# Building a Helical Binder Around Ile69 of an Archaeal DUF3303 Protein

## The site and the starting design

Ile69 was the residue to notice first on this target. It lay on a helix with Ala65, Ala66, Ala68 and Phe70, and four residues of the starting binder packed against it. Charged residues bordered this greasy patch: Glu62 on the same helix, Glu72 and Asp73 on the loop that followed, and Glu86, Glu89 and Lys93 on another helix.

The target was a DUF3303 family protein from a Thorarchaeota archaeon, "DUF" marking a domain of unknown function. All the structures and outcomes described here were computed, and none was measured in an experiment.

Target sequence: MKFIVSFDGGDIETAKKKIEDFNKMFEKAVQAGLPSGKSFSPLYVYANIQGGFQLFEAENAETLAAMAIFYEDSDFTFIPILEMSEAFELKEKIDKASKS

The binder was a 79-residue minibinder made of three helices. Helices 1 and 3 made its contacts with the target.

Starting binder sequence: SSLREQLLEILLEGVREAKRIAPGASREELERVMRRFVDRAVEKAEAIDDPEKRERIVRRLREKANLIVLFLLAEEANQ

Predicted structure:
């Protein structure tokens, strides 16, 4: 499952460090039953230098569980996202399940 | 173990149970399983003294449980 992982305000060097630490926690190869995820974009900073974001993929459900707990003290916002093609496929599956 | 570790263990137990029933389970059945474990985690999170931190964690527990259900449904649809 893909996310925008965003931060708002604060010192840019501190935000960079926090995101690097977040990415390193999931950097290892996928193991069954363990959290696993990675960034799939550069770290972007908004042009006003008051925040930024990266794209991150949680590779299993265990990562989703860890994201709920590990980052309760962080300034990060996690926004789940789909590629447009994935969204159309999902909508078709939902429409079929509701009408069949 | 720390409170964070205890909360994670509860959620991981929920993930394992949801995975076990996911073949043939409805969305509603997966939601009920995850809700049971989220309610246990929320009860543990009441030990957090800071009300803003406590509310943030409870919200994240519920949000991620919903995403776990969607993730498992998507996995079953691809098998």
């Amino acid at each position: 499952m893909k996310f925008i992982v965003s931060f708002d305000g604060g010192d840019i060097e501190t935000a960079k460090k926090k995101i690097e630490d977040f990415n390193k926690m999931f950097e290892k190869a996928v193991q069954a039953g363990l959290p696993s995820g990675k960034s799939f974009s550069p770290l972007y900073v908004y042009a006003n230098i008051q925040g930024g974001f990266q794209l991150f993929e949680a590779e299993n459900a265990e990562t989703l569980a860890a994201m709920a707990i590990f980052y309760e003290d962080s300034d990060f916002t996690f926004i789940p996202i789909l590629e447009m093609s994935e969204a159309f496929e999902l909508k078709e599956k939902i429409d079929k399940a509701s009408k069949s | 173990s720390s409170l964070r570790e205890q909360l994670l263990e509860i959620l991981l137990e929920g993930v394992r149970e949801a995975k076990r029933i996911a073949p043939g389970a409805s969305r509603e059945e997966l939601e009920r399983v995850m809700r049971r474990f989220v309610d246990r985690a929320v009860e543990k999170a009441e030990a957090i003294d800071d009300p803003e931190k406590r509310e943030r964690i409870v919200r994240r527990l519920r949000e991620k449980a919903n995403l776990i259900v969607l993730f498992l449904l998507a996995e079953e649809a691809n098998q």

On helix 1, the binder's Leu7, Leu8, Leu11, Leu12 and Val15 formed an apolar stripe, with Arg4 and Lys19 making salt bridges to the target's Glu72 and Glu62. On helix 3, Leu61, Leu67, Ile68 and Phe71 added apolar contacts, while Arg56 and Arg60 hydrogen-bonded to the target's backbone. Each variant below changed one or two binder residues in the running best, which at first was this starting design.

## Helix 1 over Ala65 and Ile69, and helix 2 behind it

The first variant was L8M/L11I. Leu8 had packed on the target's Ala65, Ala66 and Ile69, and Leu11 on Ala65. Predicted affinity was about the same, so the starting design remained the running best. Met8 kept the old contacts and added Leu34 and Phe70, while Ile11 touched both Ala65 and Ile69. All four side chains are apolar and similar in size, which probably explains the small effect.

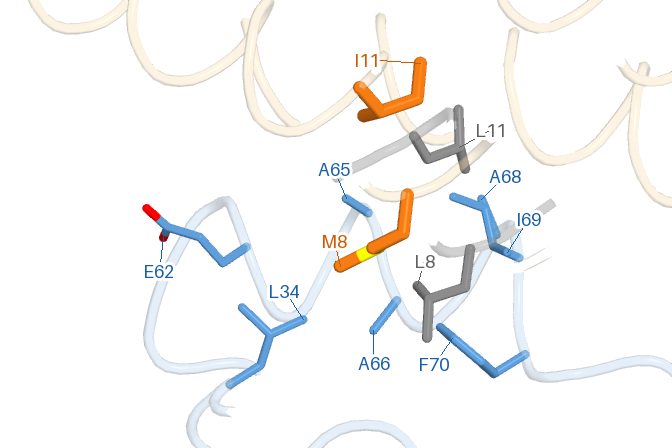
Binder swaps L8M/L11I near target residues Leu34, Glu62, Ala65, Ala66, Ala68, Ile69 and Phe70, with the old side chains in gray, the new ones in orange and the target's residues in blue. Here and below, any dashes link polar atoms that lie close in one sampled model; the discussion ignores those that don't recur across predictions.

The next variant, L8E/M34I, returned to Leu8 and its contacts with Ala65, Ala66 and Ile69. It also changed Met34 on helix 2, which had no steady contact with the target. This variant was predicted to bind far worse, and the running best stood. The model found no binding arrangement it could trust, so there were no new contacts to read. A negative charge facing alanines and an isoleucine is a likely cause, though M34I was changed at the same time.

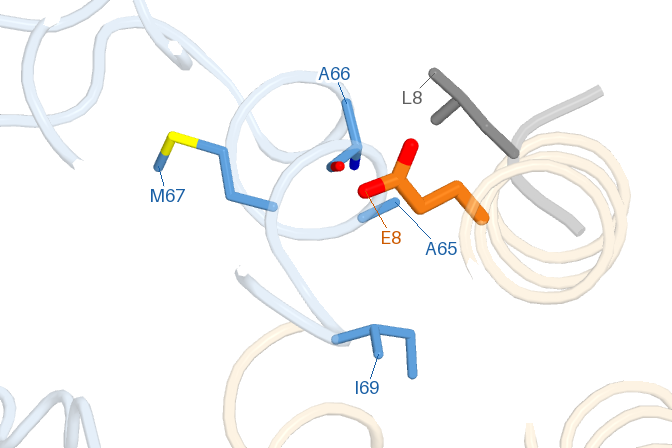
Binder swap L8E near target residues Ala65, Ala66, Met67 and Ile69.

V42L enlarged another helix 2 residue, one that made no steady contact with the target. Predicted binding was essentially unchanged, and the running best was kept. Leu42 did not reach the target either. The binder's Arg60 gained packing on Glu72, but the ranking did not move with it. A position this far from the interface probably had little direct influence.

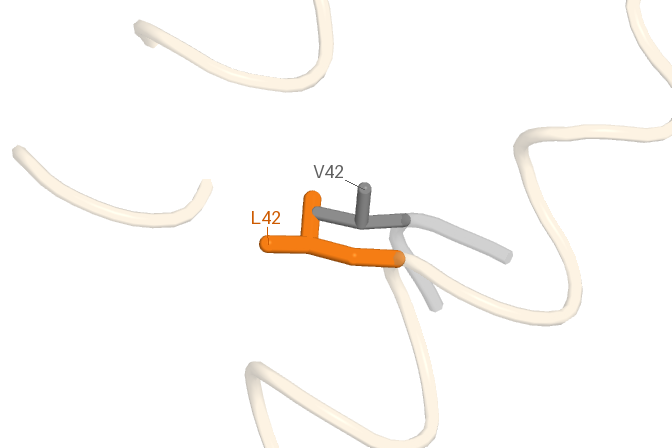
Binder swap V42L, with no target residue close enough to be drawn.

L11Y/V15N changed two neighbors on the inner face of helix 1. Leu11 had packed on the target's Ala65, and Val15 on Ala61 and Glu62. Predicted affinity decreased sharply, and the variant was set aside. Again the model gave no trustworthy pose. Tyrosine is much bulkier than leucine and asparagine is polar where valine was not, so either swap could have disturbed the packing. The pair cannot say which did.

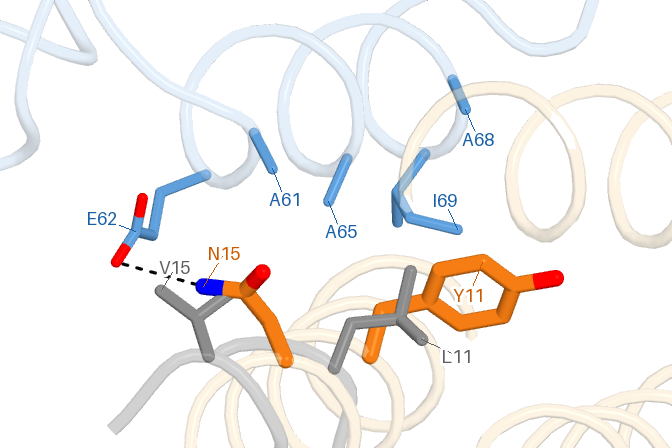
Binder swaps L11Y/V15N near target residues Ala61, Glu62, Ala65, Ala68 and Ile69.

## Helices 1 and 3 across the middle of the site

L61Y/F71L moved to helix 3. Leu61 had packed on the target's Ile69, while Phe71 had covered Met1, Asn60, Ala61 and Leu64. The variant was predicted to bind far worse, leaving the running best in place. Tyr61 still packed on Ile69, and it gained Ala68 and a hydrogen bond to Glu72. Leu71, however, kept only Met1 and Asn60. The smaller, non-aromatic side chain may have left part of the surface uncovered, but the two swaps were not separated here.

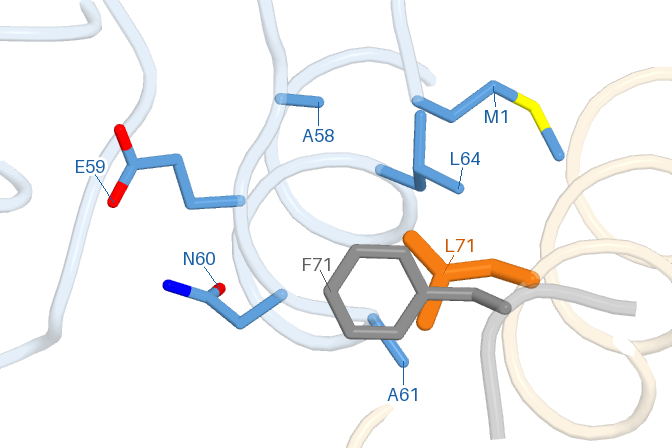
Binder swap F71L near target residues Met1, Ala58, Glu59, Asn60, Ala61 and Leu64.

L8N tested position 8 alone, again replacing the leucine that packed on Ala65, Ala66 and Ile69. Predicted binding was far weaker, and the starting design was still the running best. Asn8 held on to Ala66 and Ile69 but lost Ala65. Elsewhere, the binder's Arg60 lost its packing on Ala68 and its hydrogen bond to the backbone of Phe76. With no second swap to share the blame, the likely reason is that a polar amide suits this apolar patch poorly.

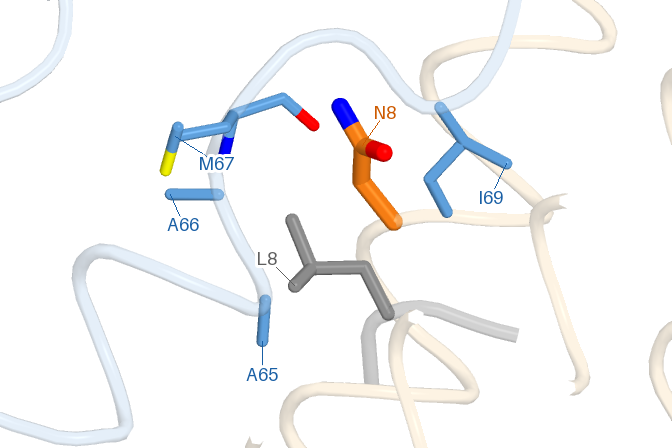
Binder swap L8N near target residues Ala65, Ala66, Met67 and Ile69.

R60M/N78E paired two helix 3 positions. Arg60 had packed on the target's Ala68 and hydrogen-bonded to the backbone of Phe76, while Asn78 had only grazed Lys93. This variant was predicted to bind worse and was not carried forward. Met60 made only light contact with Met67 and Ala68, and Glu78 had no steady partner. Methionine's side chain cannot replace arginine's hydrogen bond, which may account for some of the loss. N78E could also have contributed.

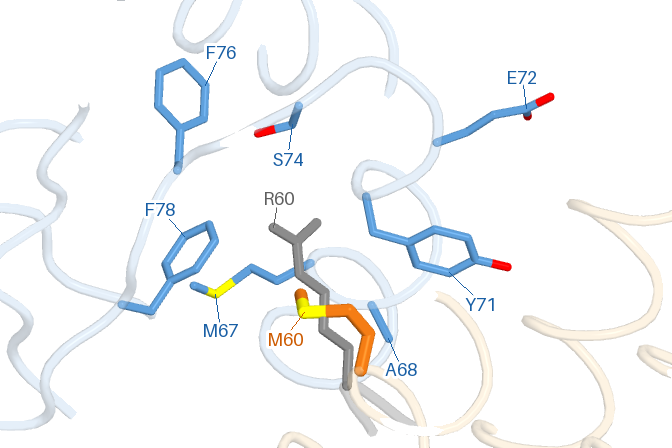
Binder swap R60M near target residues Met67, Ala68, Tyr71, Glu72, Ser74, Phe76 and Phe78.

## The far end of helix 3, by Glu86 and Leu90

A74L enlarged a small helix 3 residue that had made no steady contact with the target. Predicted affinity increased, and this variant became the running best. Leu74 packed on Glu86, and the neighboring binder residues Leu70 and Leu73 now packed on Leu90. Arg60's hydrogen bond moved from the backbone of Phe76 to that of Ala68, and Leu67 lost Met1. The gain probably came from a larger apolar side chain filling space that alanine had left open.

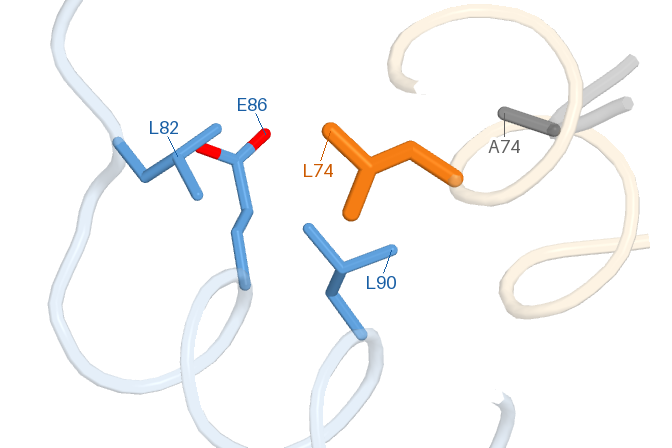
Binder swap A74L near target residues Leu82, Glu86 and Leu90.

L67D/N78R was built on that design. Leu67 packed on the target's Phe3 and Pro80, and Asn78 lightly touched Glu89. The pair was predicted to bind better and became the new running best. Arg78 formed salt bridges with Glu86 and Glu89, a natural match of opposite charges. Asp67 packed on Met1, Phe3 and Pro80, but those contacts do not explain why an acid would be favored beside apolar residues. The share owed to each swap remained open.

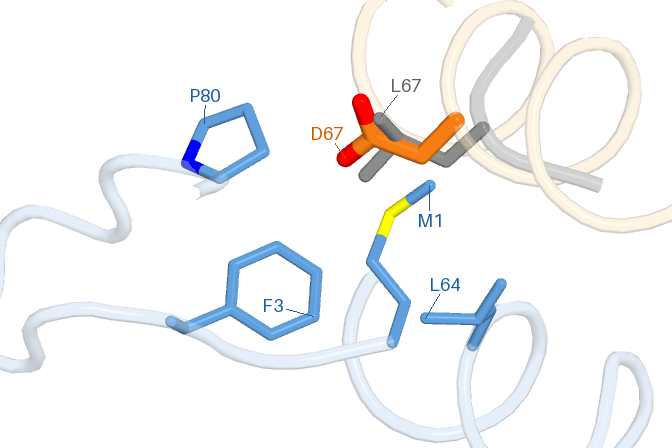
Binder swap L67D near target residues Met1, Phe3, Leu64 and Pro80.

R78E then changed position 78 by itself, replacing the arginine that bridged to Glu86 and Glu89. Predicted binding was weaker, so Arg78 stayed in the running best. Glu78 sat close to the same two glutamates, now with like charge. Repulsion, together with the lost salt bridges, is the likely reason. A new salt bridge between the binder's Arg4 and the target's Asp73 did not make up the difference.

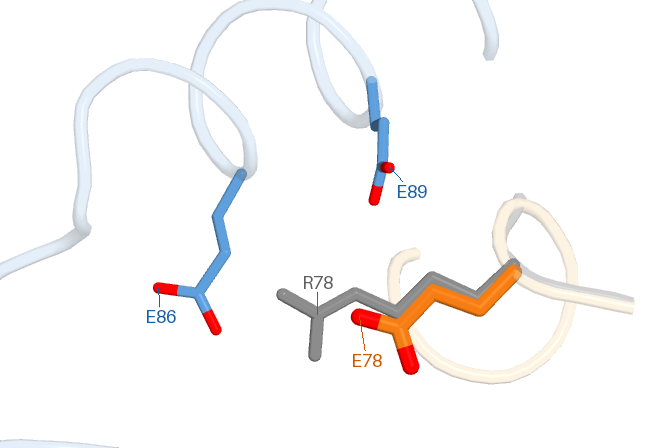
Binder swap R78E near target residues Glu86 and Glu89.

D67M/L70K altered two more positions on this helix. Asp67 packed on Met1, Phe3 and Pro80, and Leu70 on Leu90. The variant was predicted to bind far worse, and the running best did not change. Met67 kept Phe3 and Pro80, while Lys70 lost Leu90 and only brushed Met1. Arg60 also lost its packing on Ala68 and its hydrogen bond to the backbone of Phe76. Replacing an apolar leucine with a charged lysine may have hurt, but the pair leaves the effect of D67M unsettled.

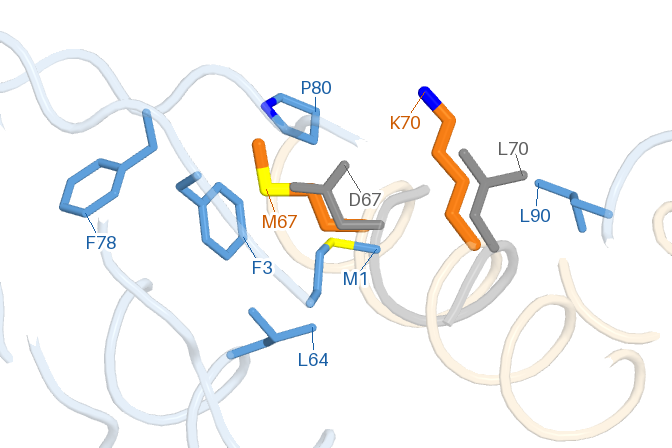
Binder swaps D67M/L70K near target residues Met1, Phe3, Leu64, Phe78, Pro80 and Leu90.

## From the Ile69 patch to the Glu72 loop

L8R/A77R placed two arginines on the binder. Leu8 packed on the target's Ala65, Ala66 and Ile69, and Ala77 on Lys93. Predicted affinity decreased, and the variant was dropped. Arg8 kept only Ile69, and Arg77 still packed on Lys93. Arg78 also lost its salt bridge with Glu89. A charged side chain at position 8 probably fitted the apolar patch poorly, although A77R, which set one positive charge against another, may have added to the loss.

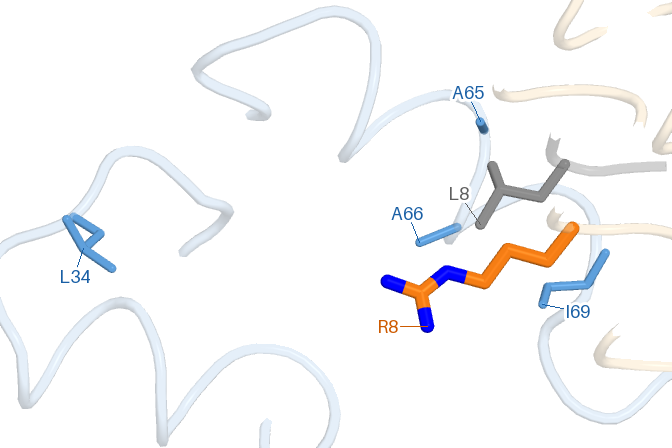
Binder swap L8R near target residues Leu34, Ala65, Ala66 and Ile69.

K53R/K64A changed two lysines on helix 3. Lys53 lightly touched the target's Tyr71, while Lys64 packed on Phe3, Leu64, Met67, Ala68 and Phe78. The variant was predicted to bind better and became the running best. Arg53 made a salt bridge with Glu72 and packed on Asp73, a pairing of opposite charges that plausibly helped. Ala64 only grazed Leu64 and Ala68, so the contacts give no clear reason to credit K64A.

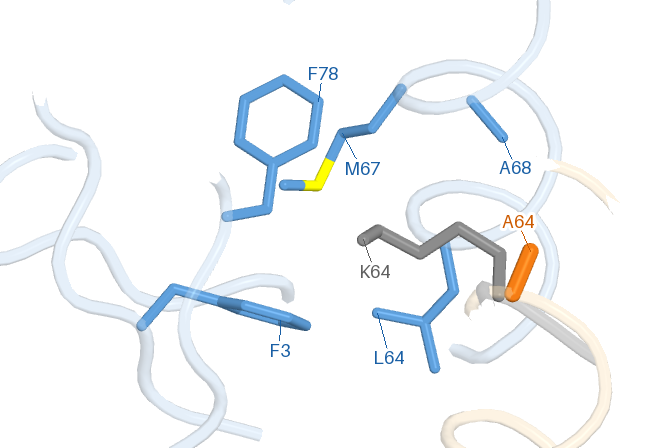
Binder swap K64A near target residues Phe3, Leu64, Met67, Ala68 and Phe78.

L8T/R78Q revisited two positions at once. Leu8 now packed on Ala65, Ile69 and Phe70, and Arg78 bridged to Glu86 and Glu89. It was predicted to bind worse than the running best, which was retained. Thr8 made only light contacts with Ala66, Ile69 and Phe70, while Gln78 hydrogen-bonded to Glu89. Threonine is smaller and more polar than leucine, and glutamine has no charge to offer the glutamates. Either change could have weakened the fit.

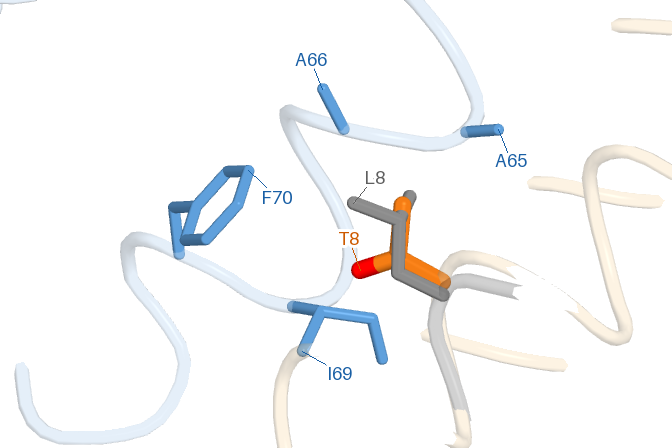
Binder swap L8T near target residues Ala65, Ala66, Ile69 and Phe70.

R56L/R60A removed two arginines facing the Glu72 loop. Arg56 hydrogen-bonded to the backbone of Glu72 and made a salt bridge with Asp73. Arg60 hydrogen-bonded to the backbone of Tyr71, Glu72, Ser74 and Phe76. Predicted binding was far weaker, and the running best held. Leu56 barely met Glu72, and Ala60 packed only on Ala68. Neither new side chain can form the lost polar contacts, the likeliest reason for the drop, though the two losses cannot be weighed separately.

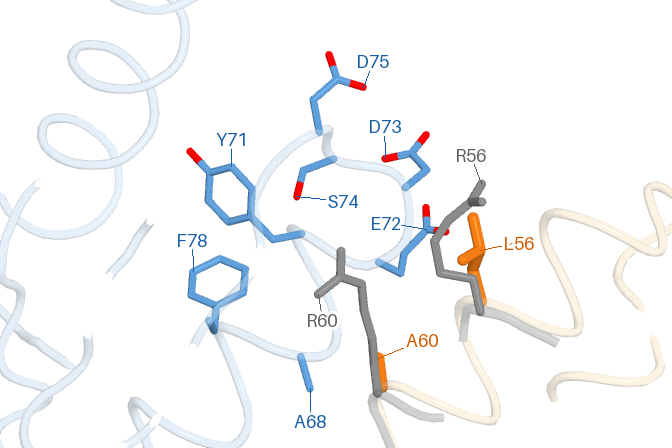
Binder swaps R56L/R60A near target residues Ala68, Tyr71, Glu72, Asp73, Ser74, Asp75 and Phe78.

F71L was then tried alone. Phe71 packed on the target's Met1, Glu59, Asn60, Ala61 and Leu64. The variant was predicted to bind worse, so Phe71 was kept. Leu71 retained all of those contacts except Glu59, and Arg60 lost its hydrogen bond to the backbone of Glu72. Leucine's smaller, non-aromatic side chain probably covered this corner less fully.

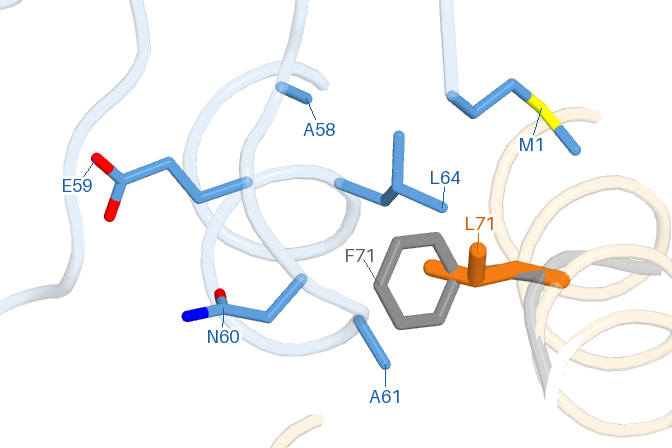
Binder swap F71L near target residues Met1, Ala58, Glu59, Asn60, Ala61 and Leu64.

## What this target wants from a binder

The overall best was the K53R/K64A variant, which also carried A74L, L67D and N78R. It was predicted to bind far better than the starting design, with a confidently modelled interface.

Final binder sequence: SSLREQLLEILLEGVREAKRIAPGASREELERVMRRFVDRAVEKAEAIDDPERRERIVRRLREAANDIVLFLLLEEARQ

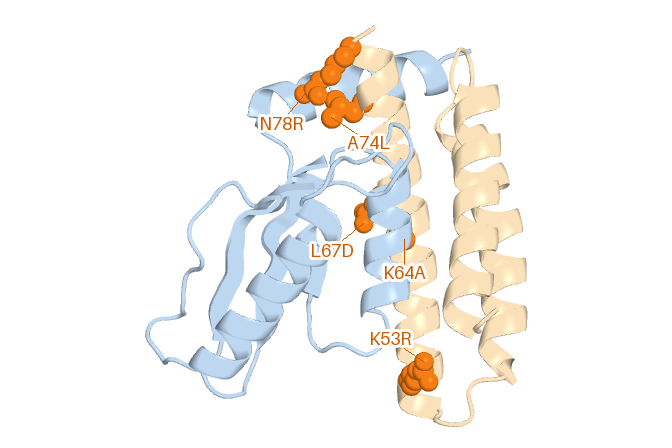
The whole final complex, with the target in pale blue, the binder in pale orange and the side chains that differ from the start as orange spheres.

The predictions favor an apolar side chain at binder position 8, over Ala65 and Ile69. Leucine served well, and methionine was tolerated alongside L11I. Asparagine alone was much worse, and glutamate, arginine and threonine all fared badly in pairs. Position 71 favors phenylalanine over leucine, a preference supported by the single swap.

Around the Glu72 loop, the predictions favor arginines at positions 56 and 60, which reach backbone as well as acidic side chains. Their separate contributions remain unknown. Arginine at 53 looks useful for the same acidic loop, though it was tested only with K64A.

At the far end of helix 3, leucine at 74 is favored over alanine, and arginine at 78 over glutamate, beside Glu86 and Glu89. Keeping Leu70 apolar also seems prudent. Asp67 and Ala64 belong to the best design, but their own value is unproven and their contacts do not explain it.

The main things to avoid are polar or charged residues against the Ala65 and Ile69 patch, negative charge near Glu86 and Glu89, and the loss of the arginines that hold the Glu72 loop.